Designing a minibinder against a bamboo shark Gag P30 domain protein

The target is the core shell protein Gag P30 domain-containing protein from Chiloscyllium punctatum.

Target sequence: MVILGIKEAAPRSQNFVKSFEVRQEKDETPSAFLKRLKEATRKYSGMDPDNPLAEGLLKVQFVTKSWPDIQKKLQKLDGWSERQMEELLREAQKVYVKRED

Starting binder sequence: PSEEEEEEERKKNEEDDRFLKELLNLYEKRINTLREEGEEDMAEALTKQAIEIVLNFIGSVESPEAKEKLLREFREFKKKILQ

The two are predicted to dock like this:
């Protein structure tokens, strides 16, 4: 009866879901937001953010969890899912900078 | 509606359709990869997240006709992923 099935760390799937809860915060730059997304990925999924699986998911999170105007810009990019993350970041930064107006 | 408004709506609907197709394709590949590696619990978690994100996106689409087209594409995705 004495088994290690008493209490496990939270199942990986539940931790994995927590990485999906990160959203761009008020006054947060796109670069800072992406950095937090990478940290959440490592913390909650255990995957290296550079892992191909994690990288693809990171792009989805960056596109769908950015501020609405940034999200709209990125959604218009043909082939956004195959573009490099740096390109997506540059496009997001262009929208961010224009907001100062 | 003016010709300009109709063209803008058509362009937006095309952009929405393209975005959804890319989003679904990305999720399908990642979910399948997790399943091939035996990570069924994580694949299920990712599937649930994909459904939430896609439904939220489709819900934001204003045109009823465009929304219905996207929902049909989503249904096909679900058939592939849900067993």
């Amino acid at each position: 009866m004495v088994i290690l099935g008493i209490k496990e760390a939270a199942p990986r799937s539940q931790n994995f879901v927590k990485s999906f809860e990160v959203r761009q915060e008020k006054d947060e730059t796109p670069s800072a937001f992406l950095k937090r997304l990478k940290e959440a990925t490592r913390k909650y999924s255990g995957m290296d953010p550079d892992n191909p699986l994690a990288e693809g998911l990171l792009k989805v999170q960056f596109v769908t969890k950015s501020w609405p105007d940034i999200q709209k810009k990125l959604q218009k990019l043909d082939g956004w899912s195959e573009r490099q993350m740096e390109e997506l970041l540059r496009e997001a930064q262009k929208v961010y900078v224009k907001r100062e107006d | 509606p003016s010709e300009e408004e109709e063209e803008e709506e058509r362009k937006k609907n095309e952009e929405d359709d393209r975005f959804l197709k890319e989003l679904l394709n990305l999720y399908e590949k990642r979910i399948n990869t997790l399943r091939e590696e035996g990570e069924e619990d994580m694949a299920e978690a990712l599937t649930k997240q994909a459904i939430e994100i896609v439904l939220n996106f489709i819900g934001s689409v204003e045109s009823p006709e465009a929304k219905e087209k996207l929902l049909r594409e989503f249904r096909e995705f679900k058939k592939k992923i849900l067993q």

Every structure and binding effect described here is computed, and none is measured.

1. We begin with K12->E, in the binder's first helix, where the lysine has no lasting contact with the target. Predicted affinity increases over the starting design. The glutamate forms a salt bridge with the target's K72, so reversing the charge probably turns an idle position into an attractive one. This mutant becomes our baseline, the best design so far and the one we build on.

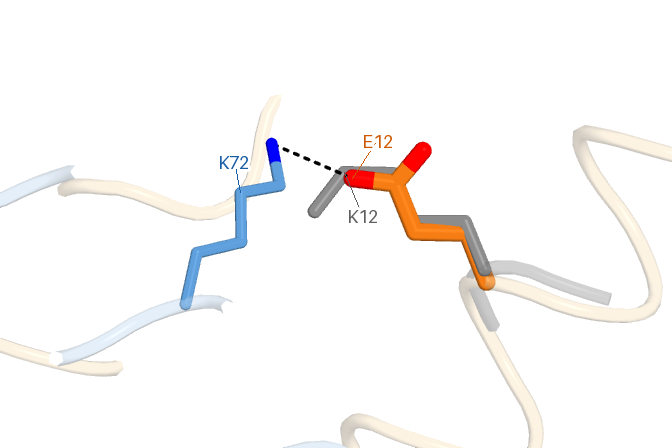
K12->E beside the target's K72, with the old side chain in gray, the new one in orange and the target residue in blue. These views use one predicted model apiece and draw its polar contacts as dashes; the text goes by what most predictions agree on, which may be fewer bonds.

2. Next comes L34->F, near the end of the first helix, where the leucine rests against the target's L53. The mutant comes out ahead in the prediction. Phenylalanine keeps that contact and also reaches the target's F16, while the binder's Y27, T33 and M42 pick up contacts of their own. The larger ring may cover this hydrophobic patch more fully. We carry the edit forward.

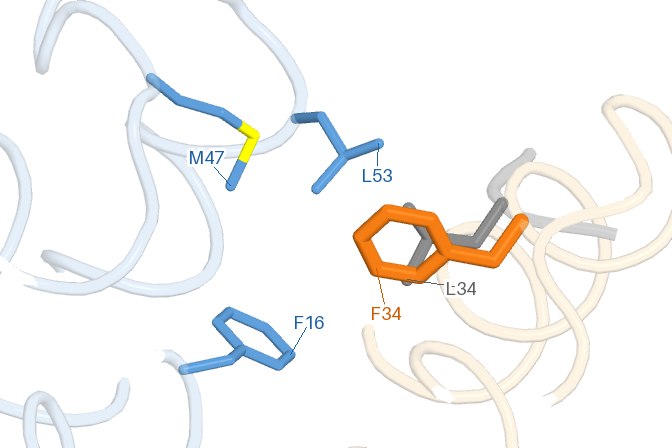
L34->F with the target's F16, M47 and L53.

3. F19->T + L26->Y changes two positions in the first helix. F19 lies against the target's V63, Q75 and W80, and L26 against its G56, V60 and W80. This mutant is far less likely to bind, by the model. No reliable bound arrangement emerges, so we have no new contacts to inspect. Threonine may leave a hollow, or tyrosine may crowd the interface, but we cannot separate the two. The baseline stands.

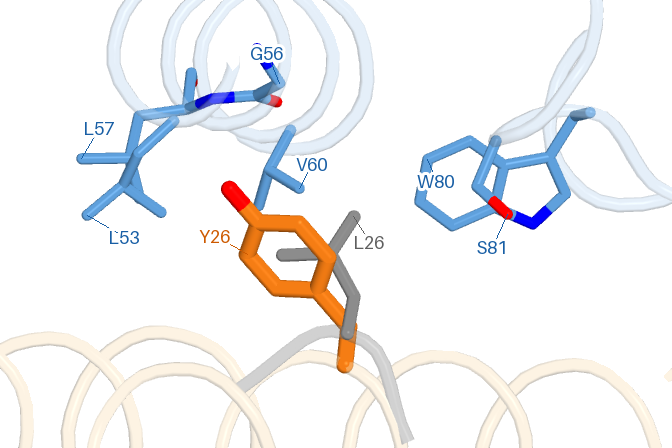
L26->Y with the target's L53, G56, L57, V60, W80 and S81.

4. In the second helix we try Q49->E, where the glutamine touches the target's F20. Predicted affinity is about the same, and the edit is left behind. Glutamate stays against F20 and adds a salt bridge to the target's K65, but the binder's Y27, M42 and L46 lose contacts. Those losses, or the cost of drawing a charge out of water, may offset the new attraction.

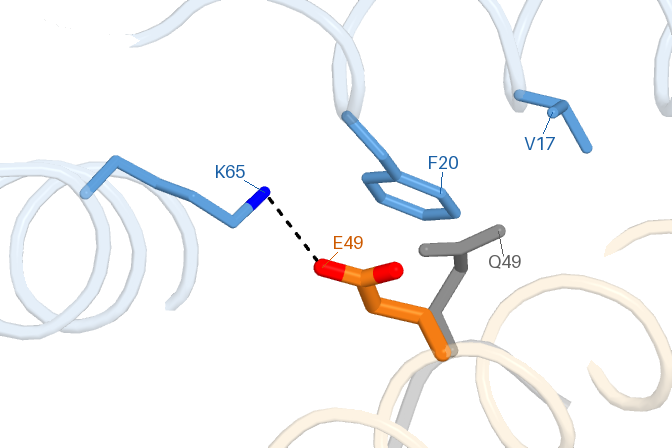
Q49->E with the target's V17, F20 and K65.

5. R30->Q replaces a first-helix arginine that leans on the target's L53 and L57 and hydrogen-bonds to the backbone of its P52 and L53. The edit is computed to be neutral, so we keep the baseline. Glutamine still touches both leucines and bonds to the backbone of the target's G56 instead, with some contacts shifting elsewhere. The arginine's charge and particular hydrogen bonds appear dispensable.

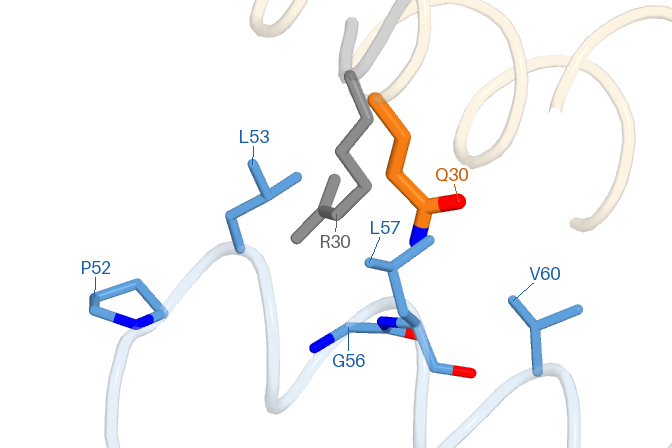
R30->Q with the target's P52, L53, G56, L57 and V60.

6. Now take F57->Q, in the second helix, where the ring lies against the target's Q75. The edit is expected to hurt, and we drop it. Glutamine makes hydrogen bonds to the target's Q71 and Q75, but the close nonpolar contact is gone. Water can satisfy such polar groups too, so the new bonds plausibly repay less than the broad aromatic surface provided.

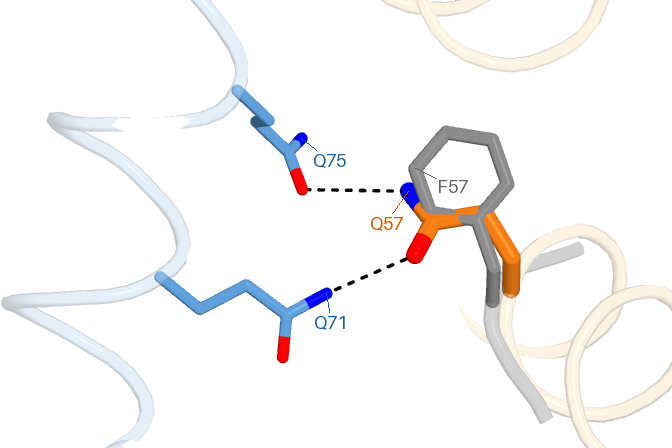
F57->Q with the target's Q71 and Q75.

7. F19->Y + R30->L returns to the first helix. F19 sits against the target's V63, Q75 and W80, while R30 touches its L53 and L57 and bonds to the nearby backbone. The pair is computed to be favorable. Tyrosine keeps the same partners as phenylalanine, and leucine settles against the target's L53 and G56. Elsewhere the binder's M42 gains the target's S45, while E22, L23 and L26 in the binder give up some contact. A nonpolar residue may suit the surface around position 30, or the tyrosine may contribute, but neither edit is tested alone. Both enter the baseline.

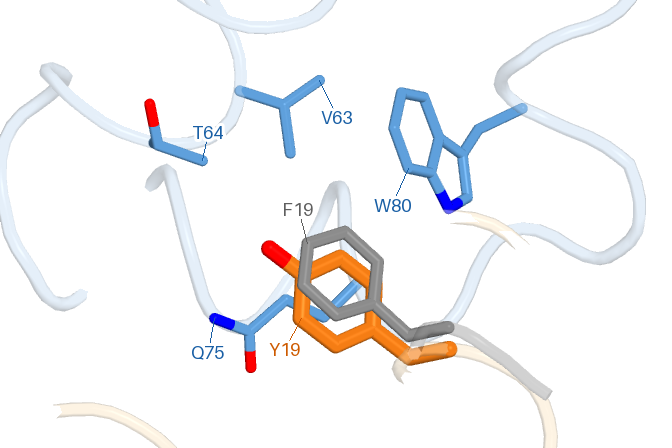
F19->Y with the target's V63, T64, Q75 and W80.

8. L30->V shortens that new leucine, which touches the target's L53 and G56. The mutant comes out level in the prediction. Valine meets the target's G56 and L57, and the binder's T33 and F34 lose touch with L53. This patch seems able to accommodate somewhat different shapes. Leucine stays.

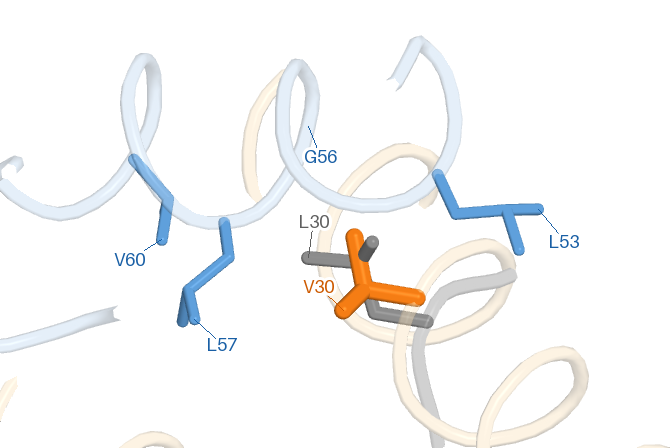
L30->V with the target's L53, G56, L57 and V60.

9. L26->F + A45->V enlarges a residue in each of the first two helices. L26 contacts the target's V60 and W80, and A45 its S13. Predicted affinity hardly moves. Phenylalanine adds the target's G56, K59 and S81, and valine adds its F16, V17 and F20, yet the binder's Y19, L30 and F34 all lose contacts. Extra bulk may simply trade one part of the fit for another. Neither edit is kept.

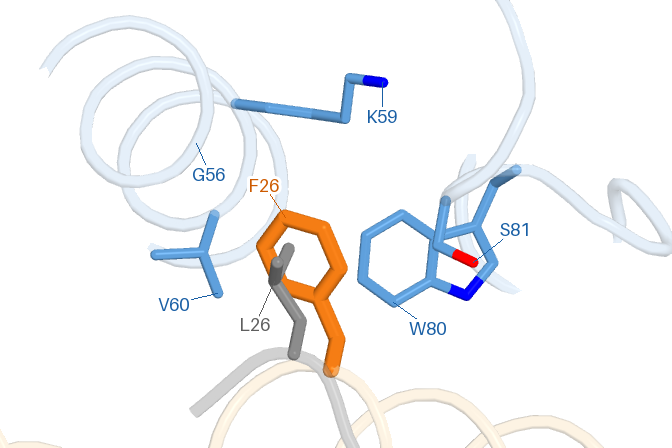
L26->F with the target's G56, K59, V60, W80 and S81.

10. L30->M puts a more flexible chain where leucine meets the target's L53 and G56. The mutant is about as likely to bind as the baseline, by the model. Methionine keeps both partners and reaches the target's L57, and the binder's L23 regains the target's V60. Flexibility may cost what these contacts earn, and we stay with leucine.

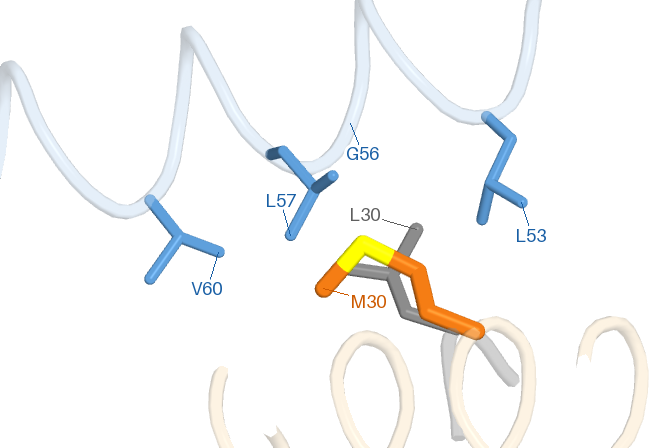
L30->M with the target's L53, G56, L57 and V60.

11. With Q49->L, the second-helix residue beside the target's F20 becomes nonpolar. The edit is expected to make little difference and is not adopted. Leucine still touches F20, though the binder's L46 no longer does, and the binder's K29 forms a salt bridge with the target's E82. Position 49 seems to care little about polarity.

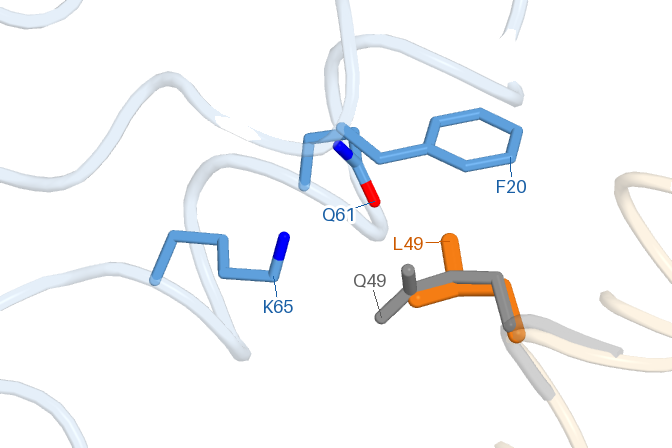
Q49->L with the target's F20, Q61 and K65.

12. F57->W enlarges the second-helix ring that rests on the target's Q75. Predicted affinity is essentially unchanged, so phenylalanine remains. Tryptophan hydrogen-bonds to Q75, and the binder's L30 and I53 gain the target's L57 and K65, respectively. Glutamine also bonds to Q75 yet falls behind, which suggests that aromatic bulk matters more here than a hydrogen bond.

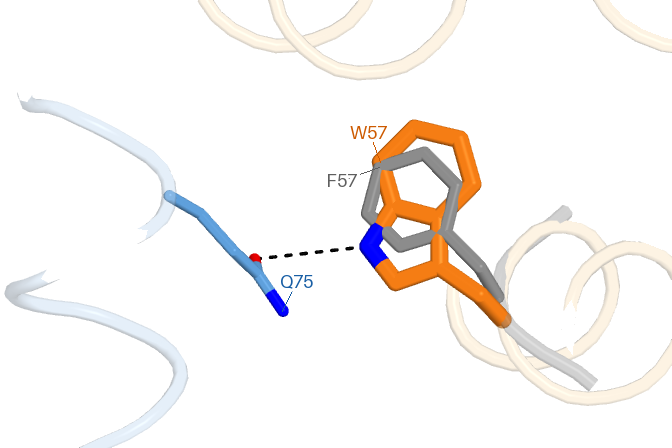
F57->W with the target's Q75.

13. M42->F sits early in the second helix, where methionine touches the target's R12, F16 and S45. The prediction is roughly a tie. The ring meets exactly the same partners, so it apparently finds nothing that methionine misses. The baseline is unchanged.

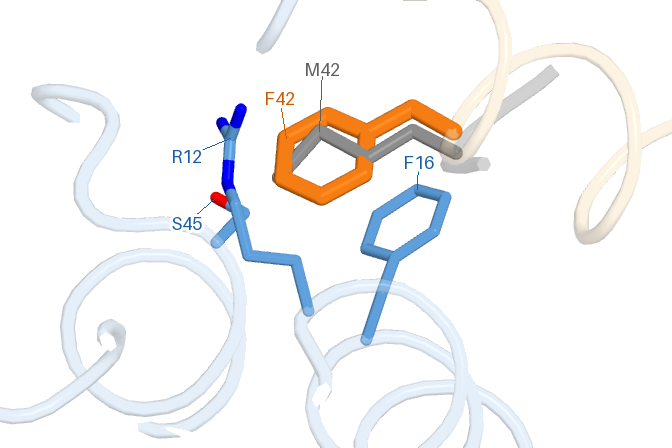
M42->F with the target's R12, F16 and S45.

14. Now consider E22->R + M42->L. In the first helix, E22 lies against the target's G79 and W80 and hydrogen-bonds to the backbone of G79, W80 and S81 and to the S81 side chain, close to the target's negative D78. M42 touches the target's R12, F16 and S45. The mutant comes out behind in the prediction and is set aside. Arginine pairs with D78, but the hydrogen bonds vanish, as does the salt bridge from the binder's R18 to D78. Leucine retains only F16. The lost backbone bonds are a likely cause, though either edit could contribute.

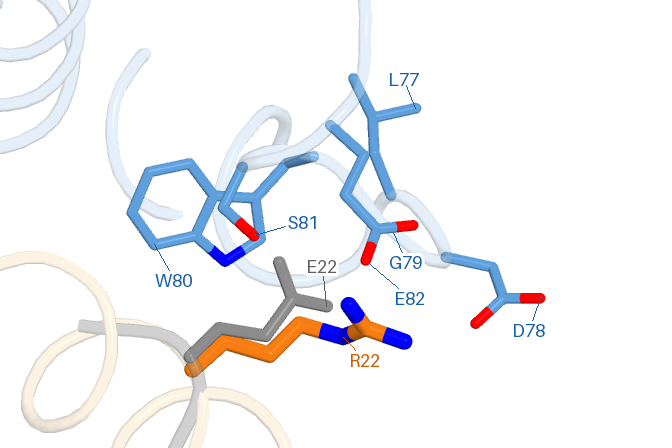
E22->R with the target's L77, D78, G79, W80, S81 and E82.

15. F34->L + Q49->E restores the starting leucine where the ring now touches the target's F16, M47 and L53, and changes the glutamine beside its F20. The pair is computed to be about neutral. Leucine holds only L53, while glutamate keeps F20 and again pairs with the target's K65. Given the earlier gain from phenylalanine, the contacts do not readily explain this tie; the ring's value may depend on the surrounding sequence. We retain F34 and Q49.

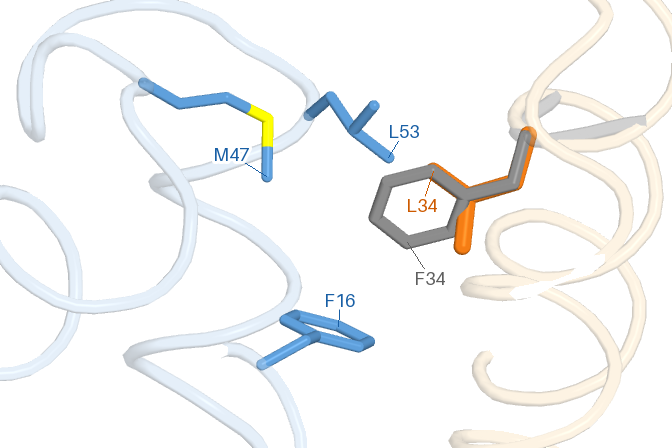
F34->L with the target's F16, M47 and L53.

16. E22->L + F57->L replaces the glutamate bonded to the target's G79 to S81 stretch and the ring against its Q75. Predicted affinity decreases. L22 still touches G79 and W80 but its side chain cannot hydrogen-bond, and the binder's new L57 finds no stable partner. The binder's R18 also loses its salt bridge to the target's D78. Both edits plausibly cost something, and neither is carried forward.

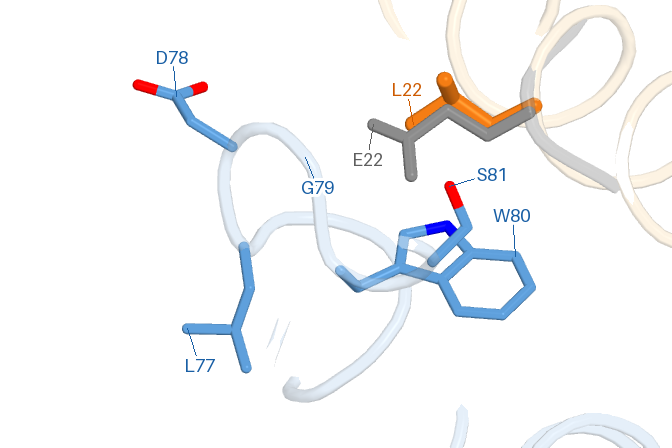
E22->L with the target's L77, D78, G79, W80 and S81.

17. K29->A trims a first-helix lysine that only grazes the target's E82. The edit is expected neither to help nor to hurt. Alanine makes no lasting contact, suggesting that the lysine contributes little at this edge of the interface. We keep the baseline.

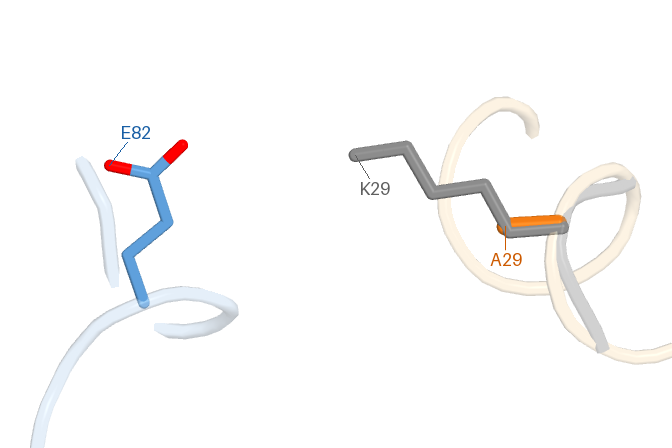
K29->A with the target's E82.

18. In E37->A + Q49->N, the glutamate at the end of the first helix just brushes the target's L53, and the glutamine touches its F20. Predicted affinity holds about steady. Alanine is out of contact, asparagine still reaches F20, and the binder's L30 slips off L53. Neither original side chain seems essential, and neither edit is adopted.

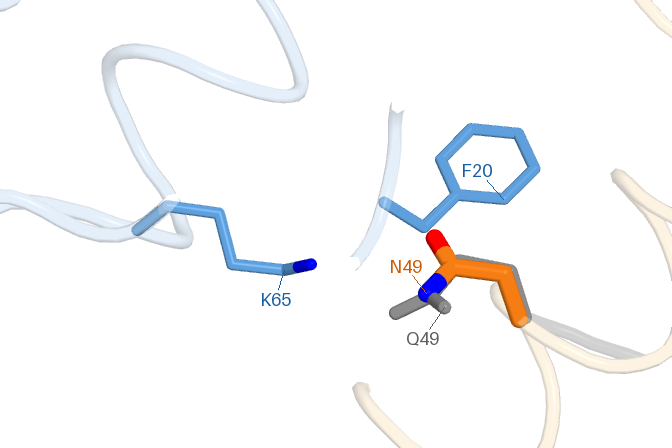
Q49->N with the target's F20 and K65.

19. E22->W puts a large ring in place of the glutamate that hydrogen-bonds to the target's G79, W80 and S81. The edit is computed to be strongly unfavorable and is discarded. Tryptophan touches only W80, and all those bonds are gone. A compact carboxylate can accept hydrogen bonds from backbone NH groups exposed at the start of a helix, which is where these target residues lie. Arginine, leucine and tryptophan side chains cannot, which would explain why every mutant lacking E22 falls behind.

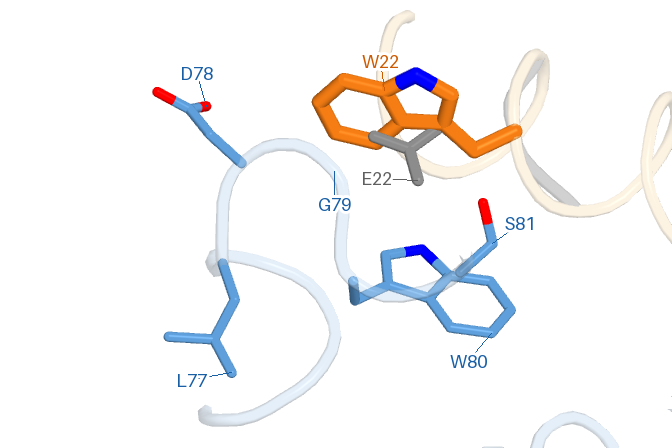
E22->W with the target's L77, D78, G79, W80 and S81.

The best design overall is mutant 7, which carries K12->E + F19->Y + R30->L + L34->F. It comes out far ahead of the starting design in the prediction, and its interface is modelled with confidence.

Final binder sequence: PSEEEEEEERKENEEDDRYLKELLNLYEKLINTFREEGEEDMAEALTKQAIEIVLNFIGSVESPEAKEKLLREFREFKKKILQ

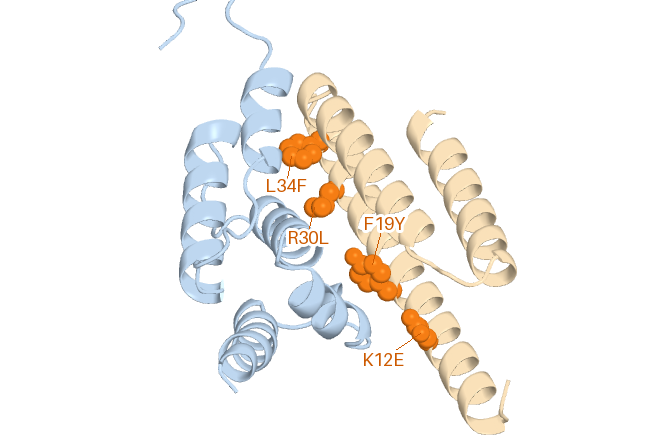
The whole final complex, with the target in pale blue, the binder in pale orange and the side chains that differ from the start as orange spheres.

So what does this target want from a binder? Most clearly, the predictions favor glutamate at binder position 22, bonded to the target's backbone from G79 to S81, even with the like charge of D78 nearby. Around it they favor an aromatic residue at 19 and a hydrophobic one at 26, both against the target's W80. They also favor an aromatic ring at 57 beside the target's Q75, and glutamate at 12 facing its K72.

Along the target's F16 and L53 patch, the best modelled design uses phenylalanine at binder position 34, although its advantage may depend on context, and a nonpolar residue at 30, where leucine, valine and methionine do about equally well. Binder positions 29, 37 and 49 appear tolerant, and 42 accepts phenylalanine as readily as methionine.

The predictions argue against replacing the binder's E22, exchanging the ring at 57 for a smaller polar side chain, or combining threonine at 19 with tyrosine at 26. They also caution against judging an edit by its new contacts alone, since an added salt bridge or a bulkier side chain often leaves predicted affinity where it was.